Shaping a nanobody against PTS sugar transporter subunit IIB

How does a protein grip a surface that is partly oily and partly polar? On PTS sugar transporter subunit IIB from Bacillota, the site in question combines strands, loops and helices, with nonpolar side chains lying among serines and threonines. Covering the nonpolar groups is favorable, but every polar group buried with them loses its water and needs a new partner.

The target sequence, possibly one domain of the protein, is: MKPTILVCCASSVATSTIVAGKVREILDDQGFDVEVIQSSFAEMNSKIEMRHPCLIMVTGAVSTPEDIPALVATPFLTGIGKEAIIEKMCEIVGQAVAGK

The starting nanobody is: QVQLVESGGGLVQAGGSLTLSCVASGRIDSDYAIGWFRQAPGKEREFVAAILLRGGKTNYADSVKGRFTISRDDAKNTVYLQMNSLKPEETAVYYCAAFNLAEIVTRRSLLGYWGQGTQVTVSS

Backbone model:
């Protein structure tokens, strides 16, 4: 099953698009075959239920389900702390691809 | 928990300067980064500047490099944004945000903290 990453930003569609693009680029470079979808905070729970993502990336203050890993995506916007986020993202996605 | 309060906004003429403050309360340690974002009317929120509390590494949006400086005062638990040579298009609500780089996964309720914002108006 193709893993899904949900990118969720407050009210900014442009911010979600920037983060989703960086996530796709990084995962594609690492050879992962995944789907990256975007959401507003208002749509987040509905998209989680429909798509059951393996990872949620957020740039704001929001509650996420405890059974799905979540990462703060703000480092993709600030350029500070990107390496740690990328490492953890690839770890989580790699486990999901392996059927974990 | 972490609460962030911005101050220092106001009305300034084009070419002028303004210093914003972000006072953090709660548990903030060296594993946090604190940054400034802004949102102009009808536009998306955009990154301005950020500082990593461990070691003080900074980064800036290209549009503000050389004019804006982010700094901190650990004794006051405060991060500053010095804005020089302000332009009318920099009129926006400026937000302070904090995020913990050491615990990136599985915060139960909130993955980042944001202030309420402070208005900056640059008149032409």
């Amino acid at each position: 099953m193709k893993p899904t990453i949900l990118v969720c930003c407050a009210s900014s569609v442009a911010t979600s698009t920037i983060v989703a693009g960086k996530v796709r680029e990084i995962l594609d470079d690492q050879g992962f075959d995944v789907e990256v979808i975007q959401s507003s905070f208002a749509e987040m729970n509905s998209k989680i239920e429909m798509r059951h993502p393996c990872l949620i990336m957020v740039t704001g203050a929001v509650s996420t389900p405890e059974d799905i890993p979540a990462l703060v995506a703000t480092p993709f916007l600030t350029g500070i702390g990107k390496e740690a986020i990328i490492e953890k993202m690839c770890e989580i996605v790699g486990q999901a691809v392996a059927g974990k | 928990q972490v609460q962030l309060v911005e101050s220092g906004g106001g009305l300034v003429q084009a070419g002028g300067s303004l210093t914003l403050s972000c006072v953090a309360s709660g548990r903030i340690d060296s594993d946090y980064a604190i940054g400034w974002f802004r949102q102009a009317p009808g536009k998306e929120r955009e990154f301005v500047a950020a500082i990593l509390l461990r070691g003080g590494k900074t980064n800036y949006a290209d549009s503000v490099k050389g004019r804006f400086t982010i700094s901190r005062d650990d004794a006051k638990n405060t991060v500053y944004l010095q804005m020089n040579s302000l332009k009318p298009e920099e009129t926006a609500v400026y937000y302070c945000a904090a995020f913990n780089l050491a615990e990136i996964v599985t915060r139960r309720s909130l993955l980042g903290y944001w202030g309420q914002g402070t208005q900056v108006t640059v008149s032409s």

Numbering runs sequentially along each chain, not by an antibody scheme. Every structure and outcome here is a computer prediction, and none is a laboratory measurement. Each round mutates the current lead, the best design so far, and is judged against it. The first lead is the starting nanobody, which has no reliable placement on the target.

Round 1. What happens when the binder's Leu52, in CDR2, changes to Ile? With the nanobody unplaced, the leucine has no known partner.

Result: the variant scores below the current lead and is dropped. It also lacks a dependable pose, so contacts cannot explain the decline.

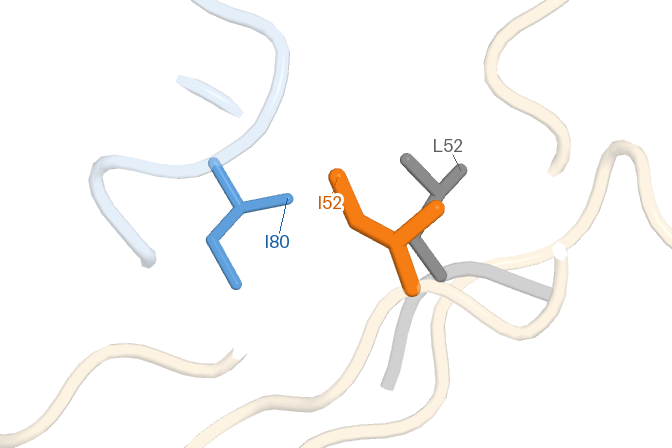
Leu52 to Ile near target Ile80, with the old side chain in gray, the new one in orange and the target in blue. The close-ups each come from a single predicted structure, whose polar contacts are dashed; the text follows the consensus of the predictions, so the two can differ.

Round 2. How does the binder respond to two aromatics in CDR3, Val105 to Trp and Leu110 to Tyr? Neither original residue has an established contact.

Result: the score is about level, and the lead stays. The rings offer more surface to bury, yet the nanobody still finds no convincing position.

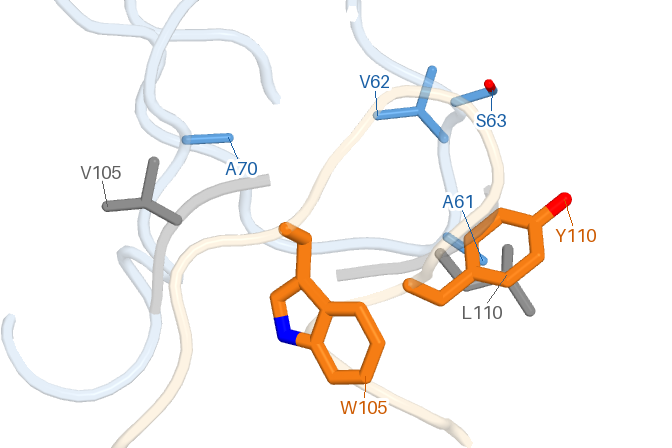
Val105 to Trp and Leu110 to Tyr near target Ala61, Val62, Ser63 and Ala70, with the old binder overlaid on the new pose.

Round 3. What if CDR3 sheds two side chains, through Thr106 to Gly and Arg108 to Gly? Again, there are no trustworthy contacts beforehand.

Result: this design is far superior by the score and becomes the current lead. A defined pose appears. Gly106 makes a backbone-to-backbone hydrogen bond with target Ala70, while Gly108 makes one with target Val62 and also bonds through its backbone to target Thr64. Glycine takes little room and permits unusual bends, which may let the loop lie against the target's main chain. The credit belongs to the pair, since neither mutation is tested alone.

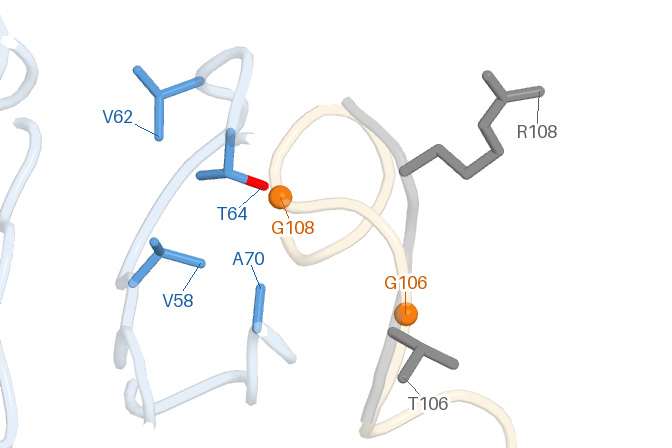
Thr106 to Gly and Arg108 to Gly beside target Val58, Val62, Thr64 and Ala70, with the old binder overlaid on the new pose.

Round 4. What does Gly112 to Asp do, further along CDR3? The glycine shares a backbone hydrogen bond with target Ala61.

Result: the score hardly moves, so the mutation is not kept. Asp112 rests against target Thr59 and Val72 and hydrogen bonds to target Thr74 and the Gly60 backbone. However, the Ala61 bond disappears, as does one from the binder's Trp114 to the target's Thr59 backbone. Gains and losses seem to cancel.

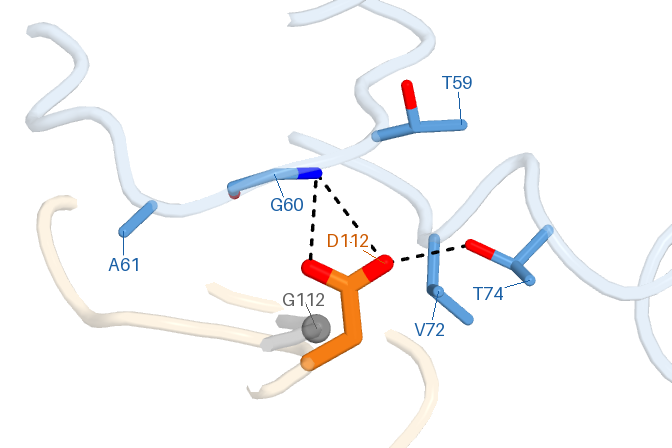
Gly112 to Asp among target Thr59, Gly60, Ala61, Val72 and Thr74.

Round 5. Where do Val105 to Phe and Arg107 to Tyr take the design? In the current lead, the valine leans on target Lys88 and the arginine on target Glu66.

Result: the pair scores below the lead and is set aside. Both rings touch more of the target: Phe105 meets Pro69, Leu71, Lys88 and Ile92, and Tyr107 runs from Glu66 to Pro69. Broader contact evidently is not enough. Removing a positive charge beside the target's acidic Glu66 and Asp67 may cost something, but either mutation could be responsible.

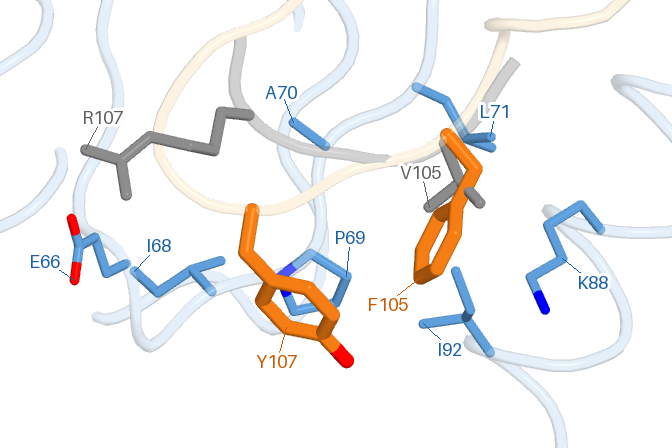
Val105 to Phe and Arg107 to Tyr with target Glu66, Ile68, Pro69, Leu71, Lys88 and Ile92.

Round 6. Next comes Leu101 to Thr in CDR3, where the leucine lies against target Gly81. How does a shorter, more polar residue fare?

Result: it is inferior by the score, and leucine remains. Thr101 only grazes target Gly81 and Ala84. A glycine has no side chain to extend toward the binder, so covering it probably takes leucine's reach.

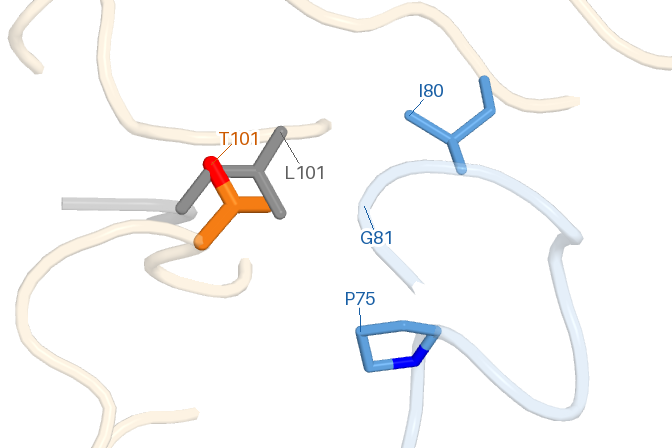
Leu101 to Thr near target Pro75, Ile80 and Gly81.

Round 7. In CDR2, Asn59 hydrogen bonds to the target's Thr78 backbone and sits against target Ile80. What follows from Asn59 to Ser?

Result: the design scores far below the current lead and is rejected. The model can no longer place the nanobody with confidence. Serine can hydrogen bond too, but it is likely too short to do both of asparagine's jobs.

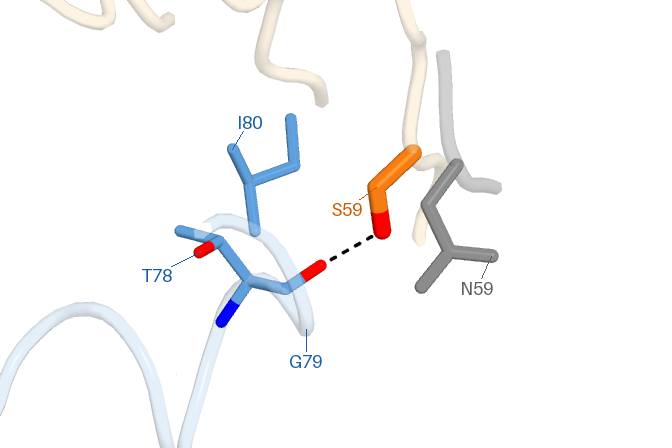
Asn59 to Ser beside target Thr78, Gly79 and Ile80.

Round 8. What about Arg107 to Asn together with Gly108 to Trp? The arginine contacts target Glu66, and the glycine's backbone bonds to target Val62 and Thr64.

Result: by the score this variant is far inferior, and the lead is unchanged. No reliable pose survives. Tryptophan may crowd a place where the two backbones approach closely, although the loss of the arginine could matter as well.

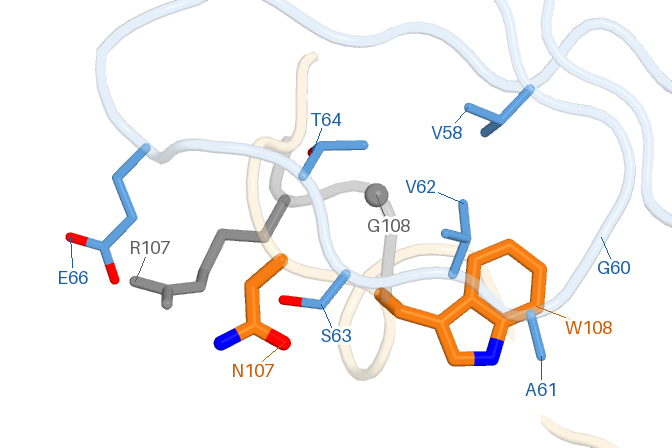
Arg107 to Asn and Gly108 to Trp near target Val58, Gly60 through Thr64, and Glu66.

Round 9. Suppose the mutations are Val105 to Ile and Gly108 to Asp, replacing the residues that meet target Lys88 and target Val62 and Thr64, respectively. How does that compare?

Result: the variant falls below the lead in score and goes no further. Ile105 just brushes target Pro69 and Ala70, and the Asp108 backbone bonds to target Ser63. The binder's Leu101 gains contact with target Pro75, but its Phe37 and Phe47 leave target Leu77, and its Ile104 loses a backbone bond with target Val72. Such scattered changes suggest that the pair shifts the whole nanobody.

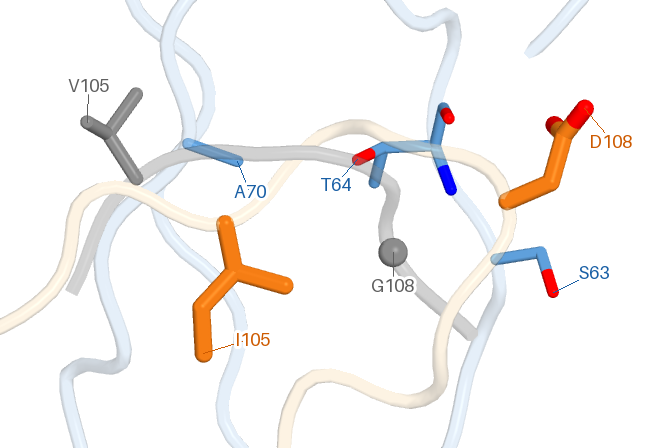
Val105 to Ile and Gly108 to Asp near target Ser63, Thr64 and Ala70, with the old binder overlaid on the new pose.

Round 10. The CDR3 residue Phe99 lies on target Thr74 and Pro75. What difference does one hydroxyl make, in Phe99 to Tyr?

Result: the new design scores far above the current lead and replaces it. The ring keeps both contacts and adds target Val72, while Tyr99 now hydrogen bonds to target Thr78 and the Ile80 backbone. Tyrosine appears to suit this mixed patch because it covers nonpolar surface and supplies a partner for the polar groups just beyond.

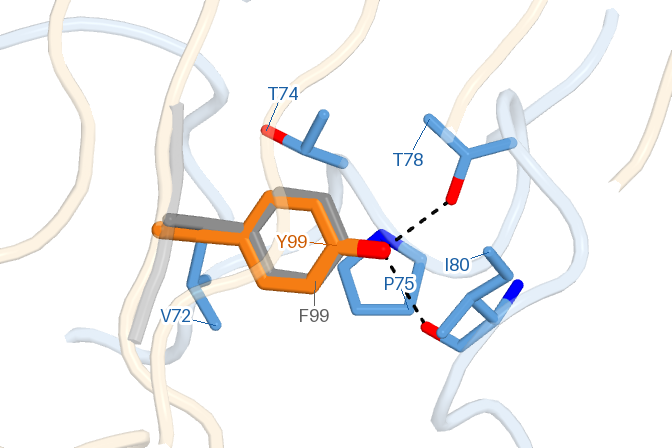
Phe99 to Tyr among target Val72, Thr74, Pro75, Thr78 and Ile80.

Round 11. How does another polar ring compare, in Tyr99 to His? The tyrosine touches target Val72, Thr74 and Pro75 and bonds to target Thr78 and Ile80.

Result: histidine is inferior by the score, so tyrosine stays. His99 retains target Thr74, Pro75 and the Thr78 bond, but loses Val72 and the bond to the Ile80 backbone. Packing on Ile80 also passes from the binder's Asn59 to its Ala33 and Leu101. The smaller ring probably cannot span both polar partners.

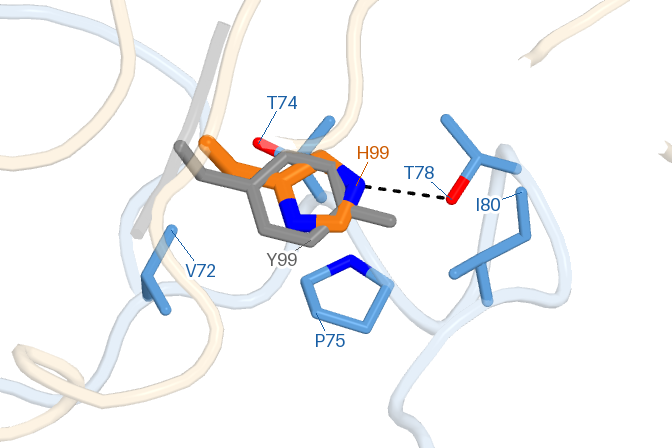
Tyr99 to His among target Val72, Thr74, Pro75, Thr78 and Ile80.

Round 12. What does Gly112 to Asp do in a lead that carries Tyr99? As before, the glycine has a backbone bond with target Ala61.

Result: this time the mutation is superior by the score, and it joins the current lead. Asp112 hydrogen bonds to target Thr59 and Thr74 and to the backbone of Gly60 and Ala61. The binder's Arg107 gains bonds to the backbone of target Glu66 and Asp67, and its Leu110 reaches target Ser63. Binder Tyr99, Gly108 and Trp114 give up links to target Val72, Thr64 and Thr59, respectively.

A carboxylate needs hydrogen bond donors when buried, and it seems better supplied here than in round 4. Only position 99 differs between the two backgrounds, which shows how a mutation's predicted value can depend on its company.

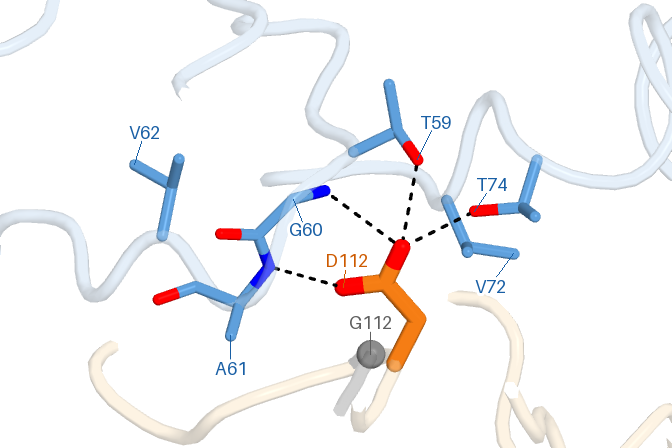
Gly112 to Asp among target Thr59, Gly60, Ala61, Val62, Val72 and Thr74.

Round 13. In CDR3, Leu111 sits on a nonpolar patch of target strand residues: Val58, Ala70, Leu71 and Val72. What comes of Leu111 to Tyr?

Result: the score lands far below that of the lead, which is retained. Tyr111 leaves target Leu71, extends to Val62 and Thr64, and hydrogen bonds to the latter. Despite some new contacts nearby, the binder's Ile104 loses target Leu71, and its Arg107 loses packing on target Glu66 and the Asp67 bond. The larger ring plausibly pushes the loop out of position.

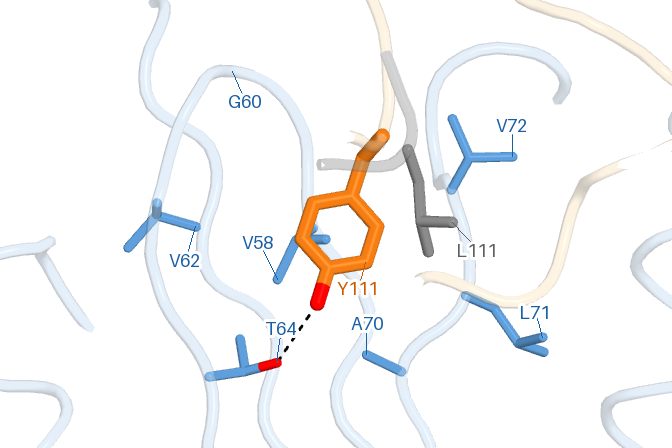
Leu111 to Tyr with target Val58, Val62, Thr64, Ala70, Leu71 and Val72.

Round 14. And what about a smaller residue on that same nonpolar patch, with Leu111 to Val?

Result: valine is also far inferior by the score and is discarded. It makes only glancing contact with target Val72. Neighboring binder residues rearrange, with Leu110 trading target Ala61 and Val62 for Ala70, and Ile104 no longer packing on target Val72. With both a larger and a smaller residue faring poorly, this spot seems to select for leucine's size and shape.

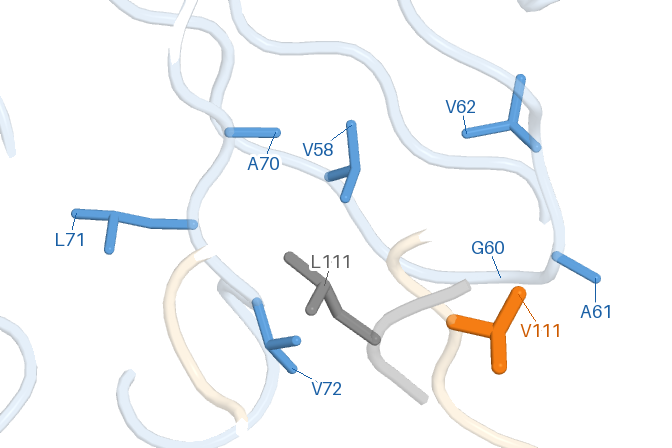
Leu111 to Val with target Val58, Ala61, Val62, Ala70, Leu71 and Val72.

Round 15. Back in CDR2, Leu52 only skims target Ile80. What is the effect of Leu52 to Gln?

Result: the two designs score about equally, and the lead stands. Gln52 settles against target Ile80, while the binder's Leu101 loses target Gly81 and its Arg107 loses the bond to target Asp67. Position 52 looks peripheral in this pose, so closer contact there may count for little.

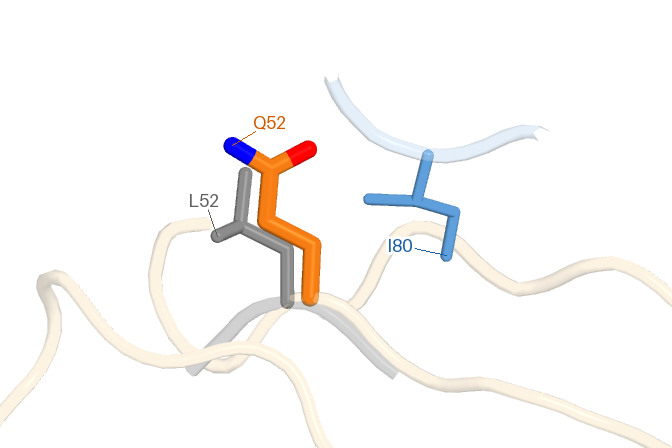
Leu52 to Gln beside target Ile80.

Round 16. How do Tyr99 to Leu and Leu111 to Ile behave together? The tyrosine covers target Thr74 and Pro75 and bonds to Thr78 and Ile80; the leucine occupies the target's Val58 and Ala70 to Val72 patch.

Result: the combination scores far below the current lead and is abandoned. Its pose is too uncertain to read contacts from. Leucine cannot make tyrosine's side-chain hydrogen bonds, and isoleucine branches nearer the backbone than leucine does. Either change, or both, could be the cause.

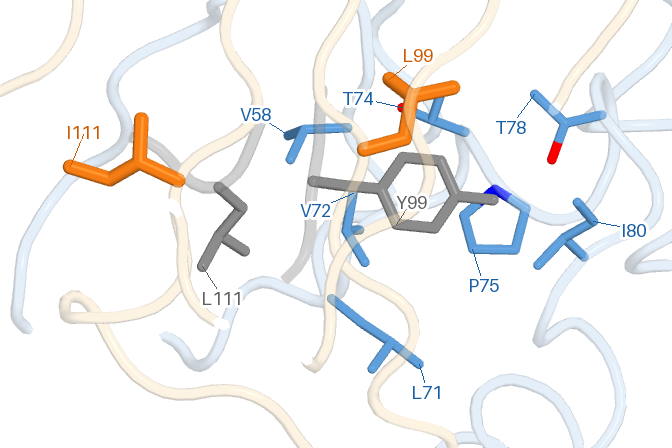
Tyr99 to Leu and Leu111 to Ile, overlaid on the earlier pose, with target Val58, Leu71, Val72, Thr74, Pro75, Thr78 and Ile80.

Round 17. The binder's Leu110 stretches across target Ala61, Val62 and Ser63. What happens with Leu110 to Asn, similar in size but polar?

Result: the variant is inferior by the score, and Leu110 is kept. Asn110 holds only target Ala61. The binder's Gly108 regains its bond to target Thr64, but Leu111 loses target Val58, Asp112 its bond to target Ala61, and Trp114 its contact with target Gly60. Leucine's nonpolar cover may help seat this whole stretch.

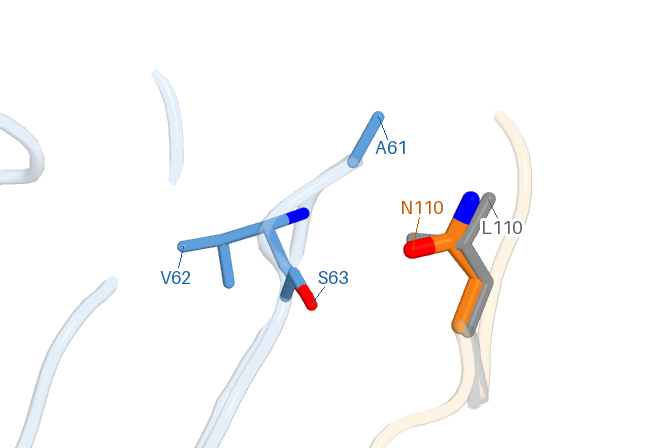
Leu110 to Asn beside target Ala61, Val62 and Ser63.

Round 18. What do two positive charges bring, through Gly108 to Arg and Leu110 to Lys? The glycine's backbone now bonds to target Ser63, and the leucine covers target Ala61 to Ser63.

Result: this pair scores below the lead and is not adopted. Arg108 finds no lasting partner, and Lys110 touches only target Ala61. The binder's Val105 gains target Leu71, but its Arg107, Leu111 and Asp112 lose links to target Asp67, Val58 and Ala61, respectively. The losses resemble those with Asn110, hinting at a shared cause, though Arg108 may contribute.

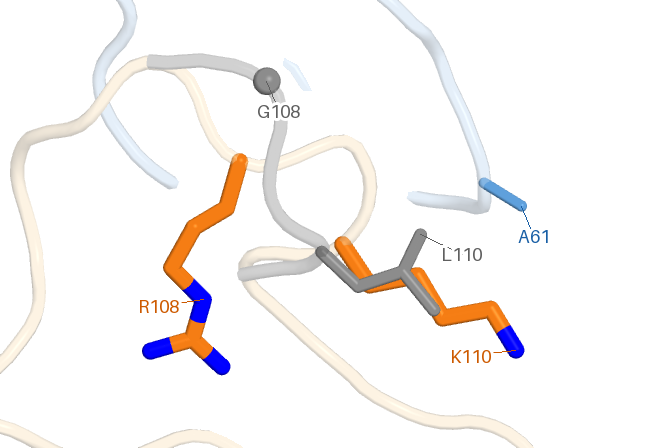
Gly108 to Arg and Leu110 to Lys near target Ala61, with the old binder overlaid on the new pose.

The best design overall comes from round 12 and carries Phe99 to Tyr, Thr106 to Gly, Arg108 to Gly and Gly112 to Asp. It scores far above the start and has a confidently predicted interface.

Its sequence is: QVQLVESGGGLVQAGGSLTLSCVASGRIDSDYAIGWFRQAPGKEREFVAAILLRGGKTNYADSVKGRFTISRDDAKNTVYLQMNSLKPEETAVYYCAAYNLAEIVGRGSLLDYWGQGTQVTVSS

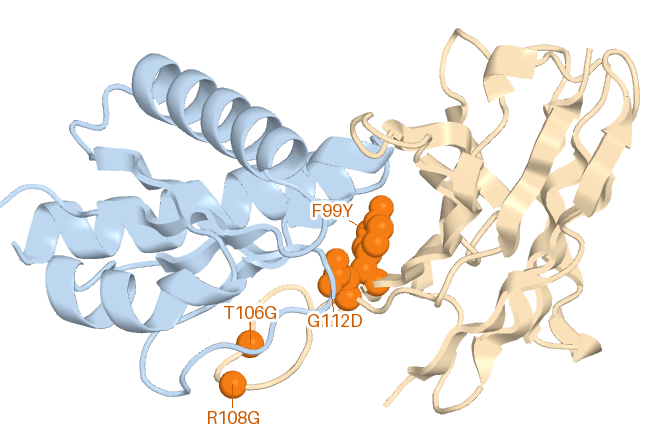
The final complex, with the target in pale blue, the binder in pale orange and the mutated side chains as orange spheres.

What, then, does this target want? The predictions favor a CDR3 that lies close along its strands and loops, with glycines at binder positions 106 and 108 offering backbone hydrogen bonds. They favor polar side chains that reach specific partners: Tyr99 for target Thr78 and Ile80, Asn59 in CDR2 for the target's Thr78 backbone, and, alongside Tyr99, Asp112 for target Thr59 to Ala61 and Thr74.

The preferred nonpolar cover is leucine, at binder position 111 on the target's strand patch, at 110 over target Ala61 to Ser63, and at 101 against target Gly81. The binder's Ile104 at target Leu71 and Val72, and its framework Phe37 and Phe47 on target Leu77 and Thr78, also carry the modelled interface, though no round mutates them.

The predictions argue against shortening the binder's residues 59, 99 or 101, resizing 111, or making 110 polar. On the evidence of paired mutations only, they also discourage a side chain at 108 and the replacement of Val105 or Arg107. Throughout, they favor a close fit with well-partnered polar groups over sheer bulk.